The binder, a nanobody, covers a helical surface of D-dopachrome decarboxylase from Panpulmonata, where nonpolar side chains lie among charged and polar ones. All structures and outcomes here are computed predictions, and none comes from an experiment.

Target sequence: MPLCYLYTNKKESELKDGIESRIANVVAEVLGKPLERMIVTVVPNVRMFRRGNTEPTCTLEISAVGVFDAERNSTYSPTIKKLLQDELDLPAERCVIVYTDLDVNFVG

Starting nanobody: QVQLVESGGGLVQAEGSLRLSCLVSGDVDSIYIMGWYRQAPGKQREFVARIFFDGRTDYADSVRGRFTISKDNSKKTLYLQMGSLQPEDTAVYYCRLLSYTVYWGQGTQVTVSS

The predicted pose of the binder on its target:
């Protein structure tokens, strides 16, 4: 059950319709998880600071069971970062991905 | 309307070579991953090879060193060069494209005779 939270200081009106579905599709494929198990939450209009300023930026937090380690994460990141850049019109340095390994026993 | 059209399949003797092509037609926005999958009779479809938007490649262990995936962005074409073919490589080979959704081709038959 992958959980994705996209936080951005961009406004709701700046997001393309269907962004949560597109994130779900691409991340599910990259991680090798079933699309029906994906949960995507998009949180626009938040205050954010990164690299010394408040210019547009985003953070995608991805939590999942059993698919994360240093080697695999490095293979996921370029594709997922490209997706974020495409969706939000951001340069790579304004997009951050955070991976969290979940314990299946702590997921209800 | 996006369509994936495979070609290049056929009958080949063991230890032979074959090159598959997959033409992407229609308007597709972002292409993140293109790949090849195969399905032998009575088996589930399995991963063969994939190429990412940035040129990185990944291969199933069963084909590593024998198959080479590549793409030509100007021709919107994905290739699979298959060498040292064995009877267990016999399958229908499918092209797969990941954009904001998954597209599949109709498949092309590869038959390797002993």
């Amino acid at each position: 059950m992958p959980l994705c939270y996209l936080y951005t200081n961009k406004k709701e009106s700046e997001l393309k319709d269907g962004i949560e579905s597109r994130i779900a599709n691409v991340v599910a494929e990259v991680l090798g998880k079933p699309l029906e198990r994906m949960i995507v939450t998009v949180v626009p209009n938040v205050r954010m600071f990164r690299r010394g300023n408040t210019e547009p930026t985003c953070t995608l937090e991805i939590s999942a069971v059993g698919v994360f380690d240093a080697e695999r994460n490095s293979t996921y990141s370029p594709t997922i970062k490209k997706l974020l850049q495409d969706e939000l019109d951001l340069p790579a340095e304004r997009c951050v991905i955070v991976y969290t390994d979940l314990d299946v026993n702590f997921v209800g | 309307q996006v369509q994936l059209v495979e070609s290049g399949g056929g009958l080949v003797q063991a230890e032979g070579s074959l090159r598959l092509s997959c033409l992407v037609s229609g308007d597709v926005d972002s292409i993140y991953i293109m790949g090849w999958y195969r399905q032998a009779p009575g088996k589930q479809r399995e991963f063969v090879a994939r190429i990412f938007f940035d040129g990185r490649t990944d291969y199933a262990d069963s084909v590593r060193g024998r198959f080479t995936i590549s793409k030509d962005n100007s021709k919107k074409t994905l290739y699979l060069q298959m060498g040292s073919l064995q009877p267990e490589d016999t399958a229908v080979y499918y092209c797969r494209l990941l954009s904001y959704t998954v597209y599949w081709g109709q498949g092309t038959q590869v038959t390797v005779s002993s």

The site comprises the target's Arg22, Asn25, Val26, Glu29 and Val30 in one helical stretch, and Thr75, Tyr76, Pro78, Thr79, Lys82, Leu83 and Asp86 in another. Numbering runs sequentially along each chain and follows no antibody scheme. Every change is made in the binder, and each mutant is compared with the baseline, the best design so far.

In CDR2, the binder's Arg56 hydrogen-bonds to the target's Thr79 and the backbone of Thr75, and rests on Pro78. What happens with glycine in place of Arg56?

Result: The mutant underperforms in silico and is dropped. It cannot be placed reliably on the target, but losing the side chain and loosening the backbone are plausible causes.

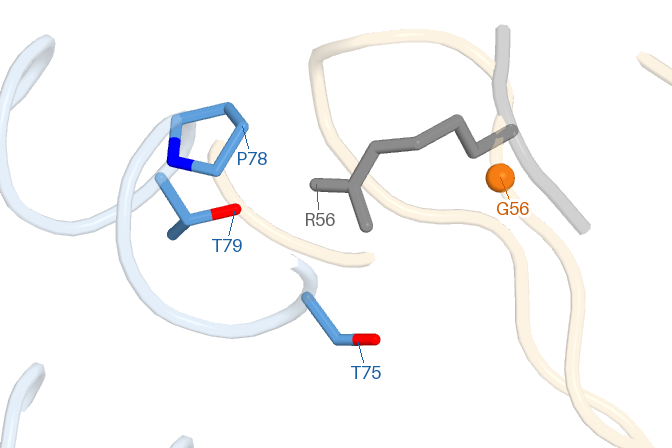
Glycine in place of Arg56 near target Thr75, Pro78 and Thr79, with the old side chain gray, the new residue orange and the target's residues blue. Each close-up shows one of several predicted models, with close polar atoms joined by dashes; some don't hold up in repeat predictions, and the text doesn't count them.

Phe53 in CDR2 lies against the target's Pro78, Thr79 and Lys82. Tyr100 in CDR3 touches target Arg22 and Leu83, with a backbone hydrogen bond to Asn25. What follows from aspartate in place of Phe53 and tryptophan in place of Tyr100?

Result: The pair is far inferior by the score and is discarded. No dependable model of the complex emerges, and either change could be responsible.

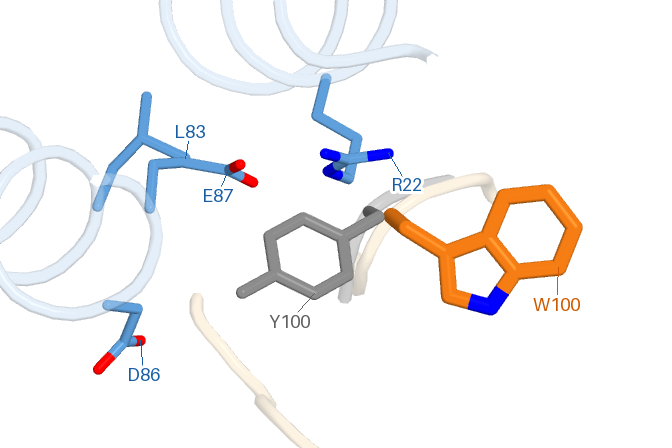
Tryptophan in place of Tyr100, with target Arg22, Leu83, Asp86 and Glu87.

What if the side chain touching target Thr75, Pro78 and Thr79 becomes nonpolar, with isoleucine in place of Arg56?

Result: Predicted affinity is about the same, and the baseline stays. Ile56 gives up the hydrogen bonds but touches target Thr75. The binder's Ile33 gains contact with target Glu29 and Val30, and its Arg50 hydrogen-bonds to the Glu29 backbone, which may offset the loss.

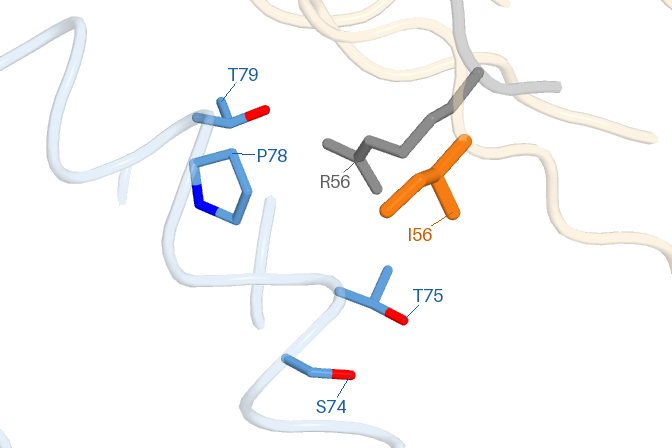
Isoleucine in place of Arg56, with target Ser74, Thr75, Pro78 and Thr79.

Arg50 in CDR2 has no lasting contact with the target, while Tyr100 meets target Arg22, Asn25 and Leu83. How does the binder fare with lysine in place of Arg50 and aspartate in place of Tyr100?

Result: It outperforms the baseline in silico, and both changes are carried forward. Lys50 forms a salt bridge with target Glu29, whereas Asp100 only grazes Arg22. The binder's Ile33, Phe52 and Asp54 now touch target Glu29, Val30 and Pro78 respectively, and Phe53 leaves Pro78. The new charge pair is a plausible contributor, though neither change is tested alone.

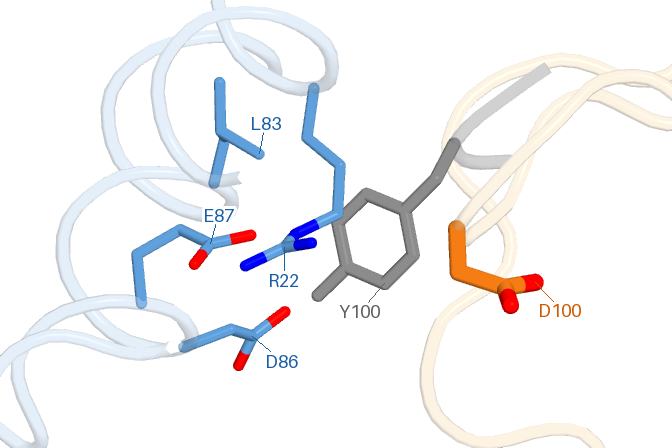
Aspartate in place of Tyr100, with target Arg22, Leu83, Asp86 and Glu87.

In CDR2, Phe52 now rests on target Val30, and Phe53 on target Thr79 and Lys82. What is the effect of serine in place of Phe52 and asparagine in place of Phe53?

Result: These changes are expected to reduce affinity and are not kept. Ser52 just brushes target Thr79, while Asn53 hydrogen-bonds to it and touches Lys82. The binder's Arg56 and Asp100 gain contacts, but Ile33 and Lys50 lose theirs with target Glu29, and Tyr32 loses its hydrogen bond to target Asp86. Small polar groups probably replace the rings' packing poorly.

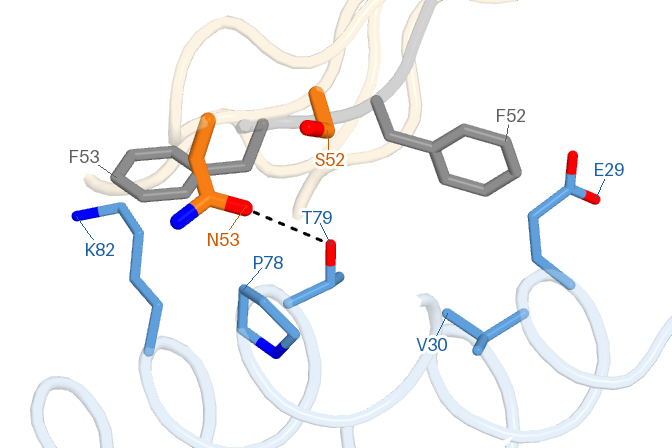
Serine in place of Phe52 and asparagine in place of Phe53, with target Glu29, Val30, Pro78, Thr79 and Lys82.

Tyr32 in CDR1 sits among the target's Val26, Thr79, Lys82 and Leu83 and hydrogen-bonds to Asp86. What does leucine in place of Tyr32 do?

Result: The mutant is far inferior by the score, so tyrosine stays. Leu32 misses target Leu83 and Asp86. The binder also loses the Lys50 salt bridge and the contacts of Phe52 and Asp54, although Phe53 regains target Pro78. Leucine, shorter and without a hydroxyl, seems unable to span this site.

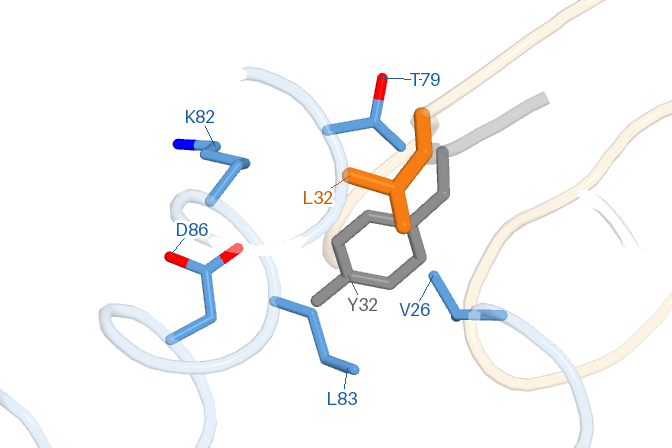
Leucine in place of Tyr32, with target Val26, Thr79, Lys82, Leu83 and Asp86.

Phe53 leans on target Thr79 and the positively charged Lys82. How does glutamate in place of Phe53 compare?

Result: It underperforms in silico and is set aside. Glu53 finds no stable partner. The binder's Asp100 gains contact with target Arg22 and Asn25, but Ile33, Lys50 and Phe52 lose their hold on target Glu29 and Val30. A nearby opposite charge apparently does not make up for lost nonpolar contact.

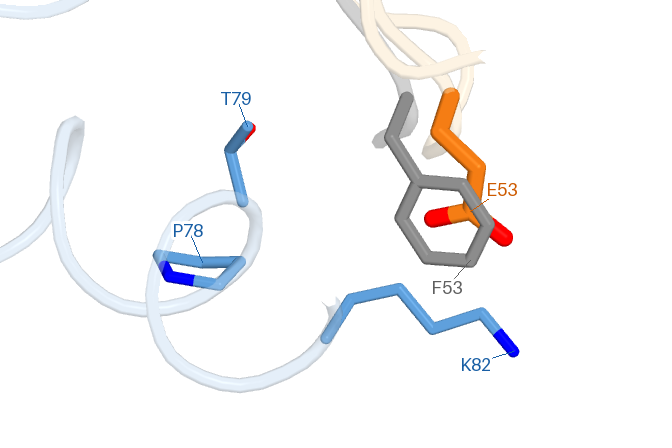
Glutamate in place of Phe53, with target Pro78, Thr79 and Lys82.

With Phe53 against target Thr79 and Lys82, and Asp100 scarcely reaching target Arg22, what comes of isoleucine in place of Phe53 and glutamate in place of Asp100?

Result: The mutant is about level by the score, and the baseline stands. Ile53 keeps the same partners, and Glu100 still only skims target Arg22. This suggests that position 53 can manage with nonpolar bulk that is not aromatic.

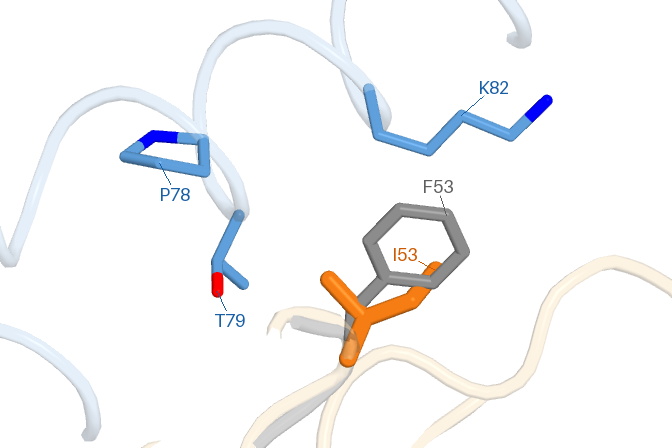
Isoleucine in place of Phe53, with target Pro78, Thr79 and Lys82.

What about a larger ring beside target Thr79 and Lys82, with tryptophan in place of Phe53?

Result: Expected affinity hardly moves, and phenylalanine is retained. Trp53 keeps only target Lys82. The binder's Asp100 settles against target Arg22, and its Thr101 hydrogen-bonds to Asn25. These gains may balance the loss of Tyr32's bond to target Asp86 and of the Ile33 and Lys50 contacts with target Glu29.

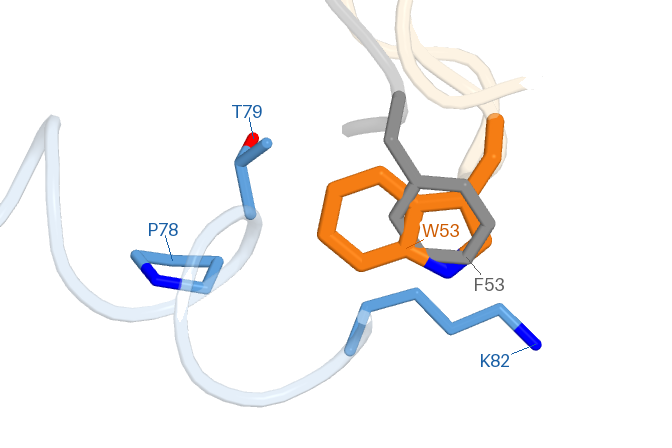
Tryptophan in place of Phe53, with target Pro78, Thr79 and Lys82.

Leu98 in CDR3 lies against target Asn25, Val26 and Glu29, and Phe53 against target Thr79 and Lys82. What happens with lysine in place of Leu98 alongside tryptophan in place of Phe53?

Result: The mutant underperforms badly in silico and is rejected, with no trustworthy placement on the target. Since tryptophan alone is about neutral, Lys98 is the likely cause, perhaps because it buries a charge against target Val26.

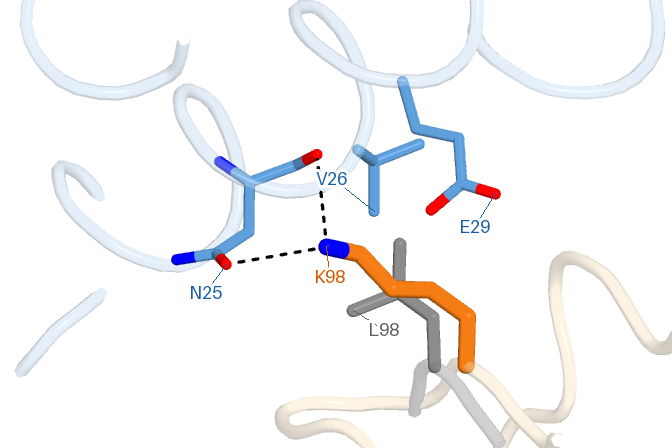
Lysine in place of Leu98, with target Asn25, Val26 and Glu29.

Tyr32 bonds to target Asp86 and touches Val26, Thr79, Lys82 and Leu83, sharing Thr79 and Lys82 with the binder's Phe53. What follows from phenylalanine in place of Tyr32 and isoleucine in place of Phe53?

Result: The pair is inferior by the score and is dropped. Both residues keep their packing partners, but Phe32 has no hydroxyl to offer target Asp86. That is the likelier cause, as Ile53 is tolerated in an earlier pairing, though neither change is isolated.

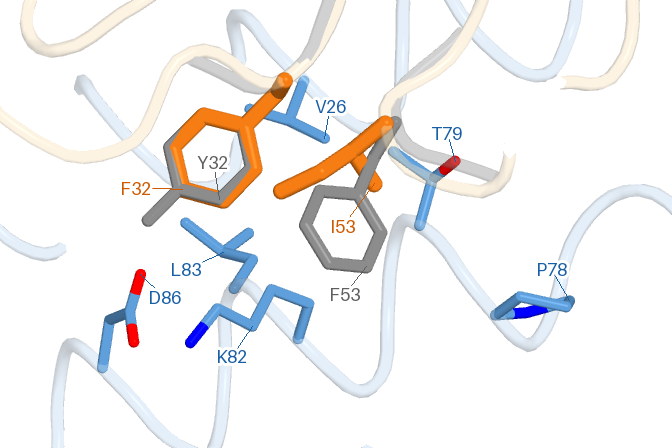
Phenylalanine in place of Tyr32 and isoleucine in place of Phe53, with target Val26, Thr79, Lys82, Leu83 and Asp86.

Tyr32's target partners include nonpolar Val26 and Leu83, basic Lys82 and acidic Asp86. How does glutamate in place of Tyr32 fare?

Result: It is expected to reduce affinity sharply and is not kept. The modelled complex is too uncertain to read, but an acid probably suits neither the nonpolar residues nor Asp86.

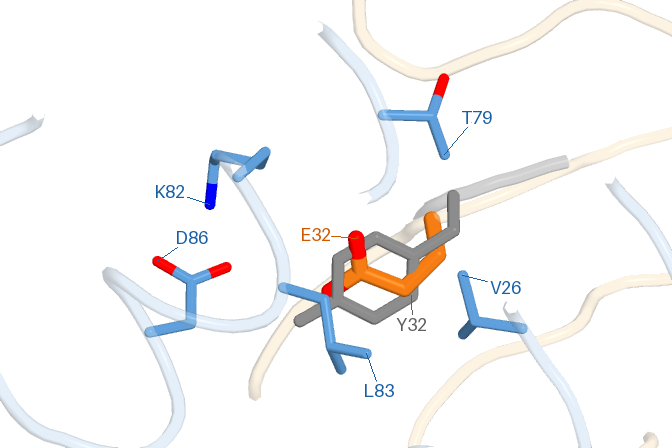
Glutamate in place of Tyr32, with target Val26, Thr79, Lys82, Leu83 and Asp86.

Ser30 in CDR1 hydrogen-bonds to target Asp86, and Phe53 touches target Thr79 and Lys82. What is the effect of isoleucine in place of Ser30 and tyrosine in place of Phe53?

Result: By the score the mutant is inferior, and the baseline holds. Ile30 touches target Lys82 and Asp86 without the hydrogen bond, and Tyr53 keeps Lys82 but loses Thr79. Either loss could matter.

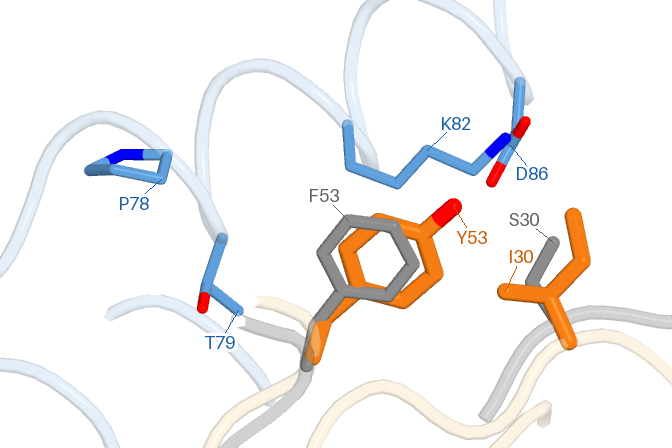
Isoleucine in place of Ser30 and tyrosine in place of Phe53, with target Pro78, Thr79, Lys82 and Asp86.

Tyr32 contacts target Val26, Thr79, Lys82, Leu83 and Asp86, while Asp54 in CDR2 rests on target Pro78. What comes of methionine in place of Tyr32 and glutamate in place of Asp54?

Result: This mutant underperforms by a wide margin in silico and is discarded. Met32 loses target Thr79 and Asp86, and Phe53 also leaves Thr79. Glu54 keeps target Pro78 and adds a hydrogen bond to Thr79. The other mutants at position 32 make the missing tyrosine the main suspect, although Glu54 may contribute.

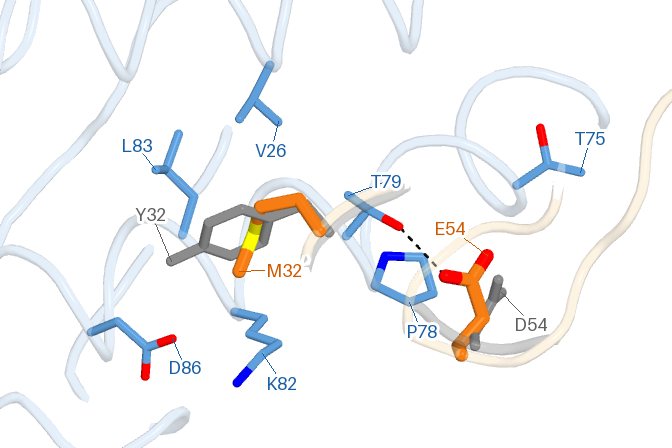
Methionine in place of Tyr32 and glutamate in place of Asp54, with target Val26, Pro78, Thr79, Lys82, Leu83 and Asp86.

Asp54 touches only Pro78 on the target. What does proline in place of Asp54 do?

Result: The change is expected to enhance affinity and joins the baseline. Pro54 stays on target Pro78, and Phe53 trades its packing against target Thr79 for a backbone hydrogen bond to it. Lys50 adds close contact with target Glu29, which Leu98 leaves. Proline may steady the loop in a favorable shape while giving Pro78 a nonpolar neighbor.

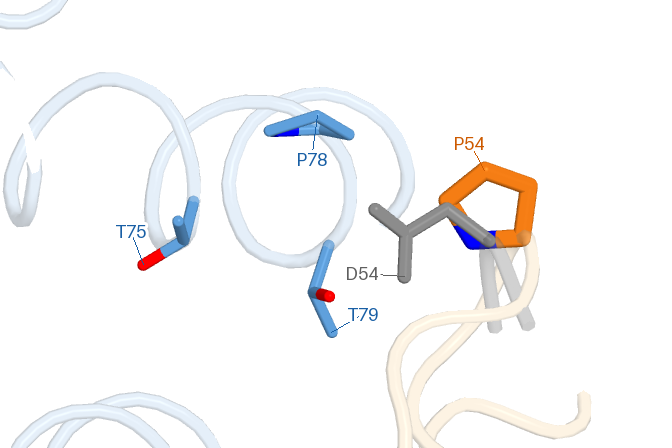
Proline in place of Asp54, with target Thr75, Pro78 and Thr79.

Phe53 now has that backbone bond to target Thr79 and leans on Lys82, while Asp100 only grazes target Arg22. What happens with aspartate in place of Phe53 and tryptophan in place of Asp100?

Result: The mutant is inferior by the score, and neither change is kept. Asp53 retains the old contacts and adds a salt bridge to target Lys82, while Trp100 touches target Lys16, Arg22 and Glu87. The binder's Ile31, Phe52 and Arg56 also gain contacts. These gains do not explain the decline, though stripping water from Asp53 may be costly.

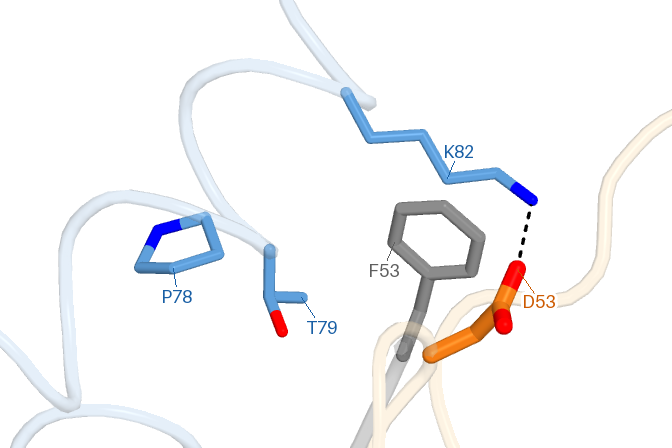
Aspartate in place of Phe53, with target Pro78, Thr79 and Lys82.

The best design overall carries lysine in place of Arg50, proline in place of Asp54 and aspartate in place of Tyr100. It is far superior to the starting nanobody by the score, and its interface is predicted with confidence.

Final nanobody: QVQLVESGGGLVQAEGSLRLSCLVSGDVDSIYIMGWYRQAPGKQREFVAKIFFPGRTDYADSVRGRFTISKDNSKKTLYLQMGSLQPEDTAVYYCRLLSDTVYWGQGTQVTVSS

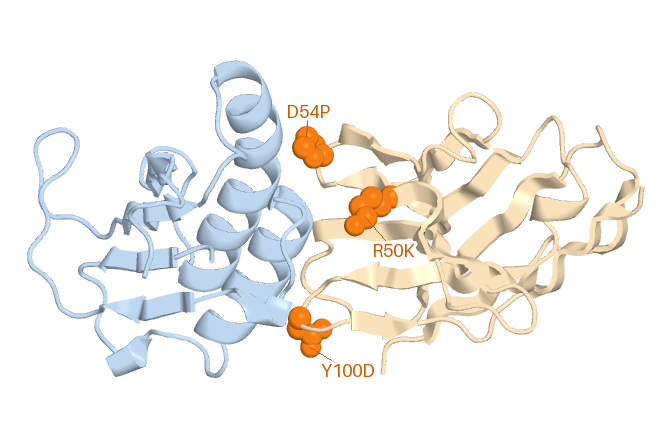
The whole final complex, with the target pale blue, the binder pale orange and the side chains that differ from the start as orange spheres.

Against this target, the predictions most clearly favor tyrosine at binder position 32, with its ring among target Val26, Lys82 and Leu83 and its hydroxyl bonded to Asp86. Every mutant that replaces it fares worse. They also favor keeping the binder's Ser30 as another partner for target Asp86, and its nonpolar Leu98 and Phe52 over target Val26 and Val30, although Ser30 and Phe52 are changed only in pairs. Target Glu29 pairs with the binder's basic Lys50 and Arg96, and the predicted benefit of Lys50 cannot be separated from that of Asp100.

Along target Thr75 to Lys82, the predictions favor proline at binder position 54, a sizeable nonpolar side chain at 53, and arginine or isoleucine over glycine at 56. They argue against acids at 32 or 53 and lysine at 98, even though each has an opposite charge nearby on the target.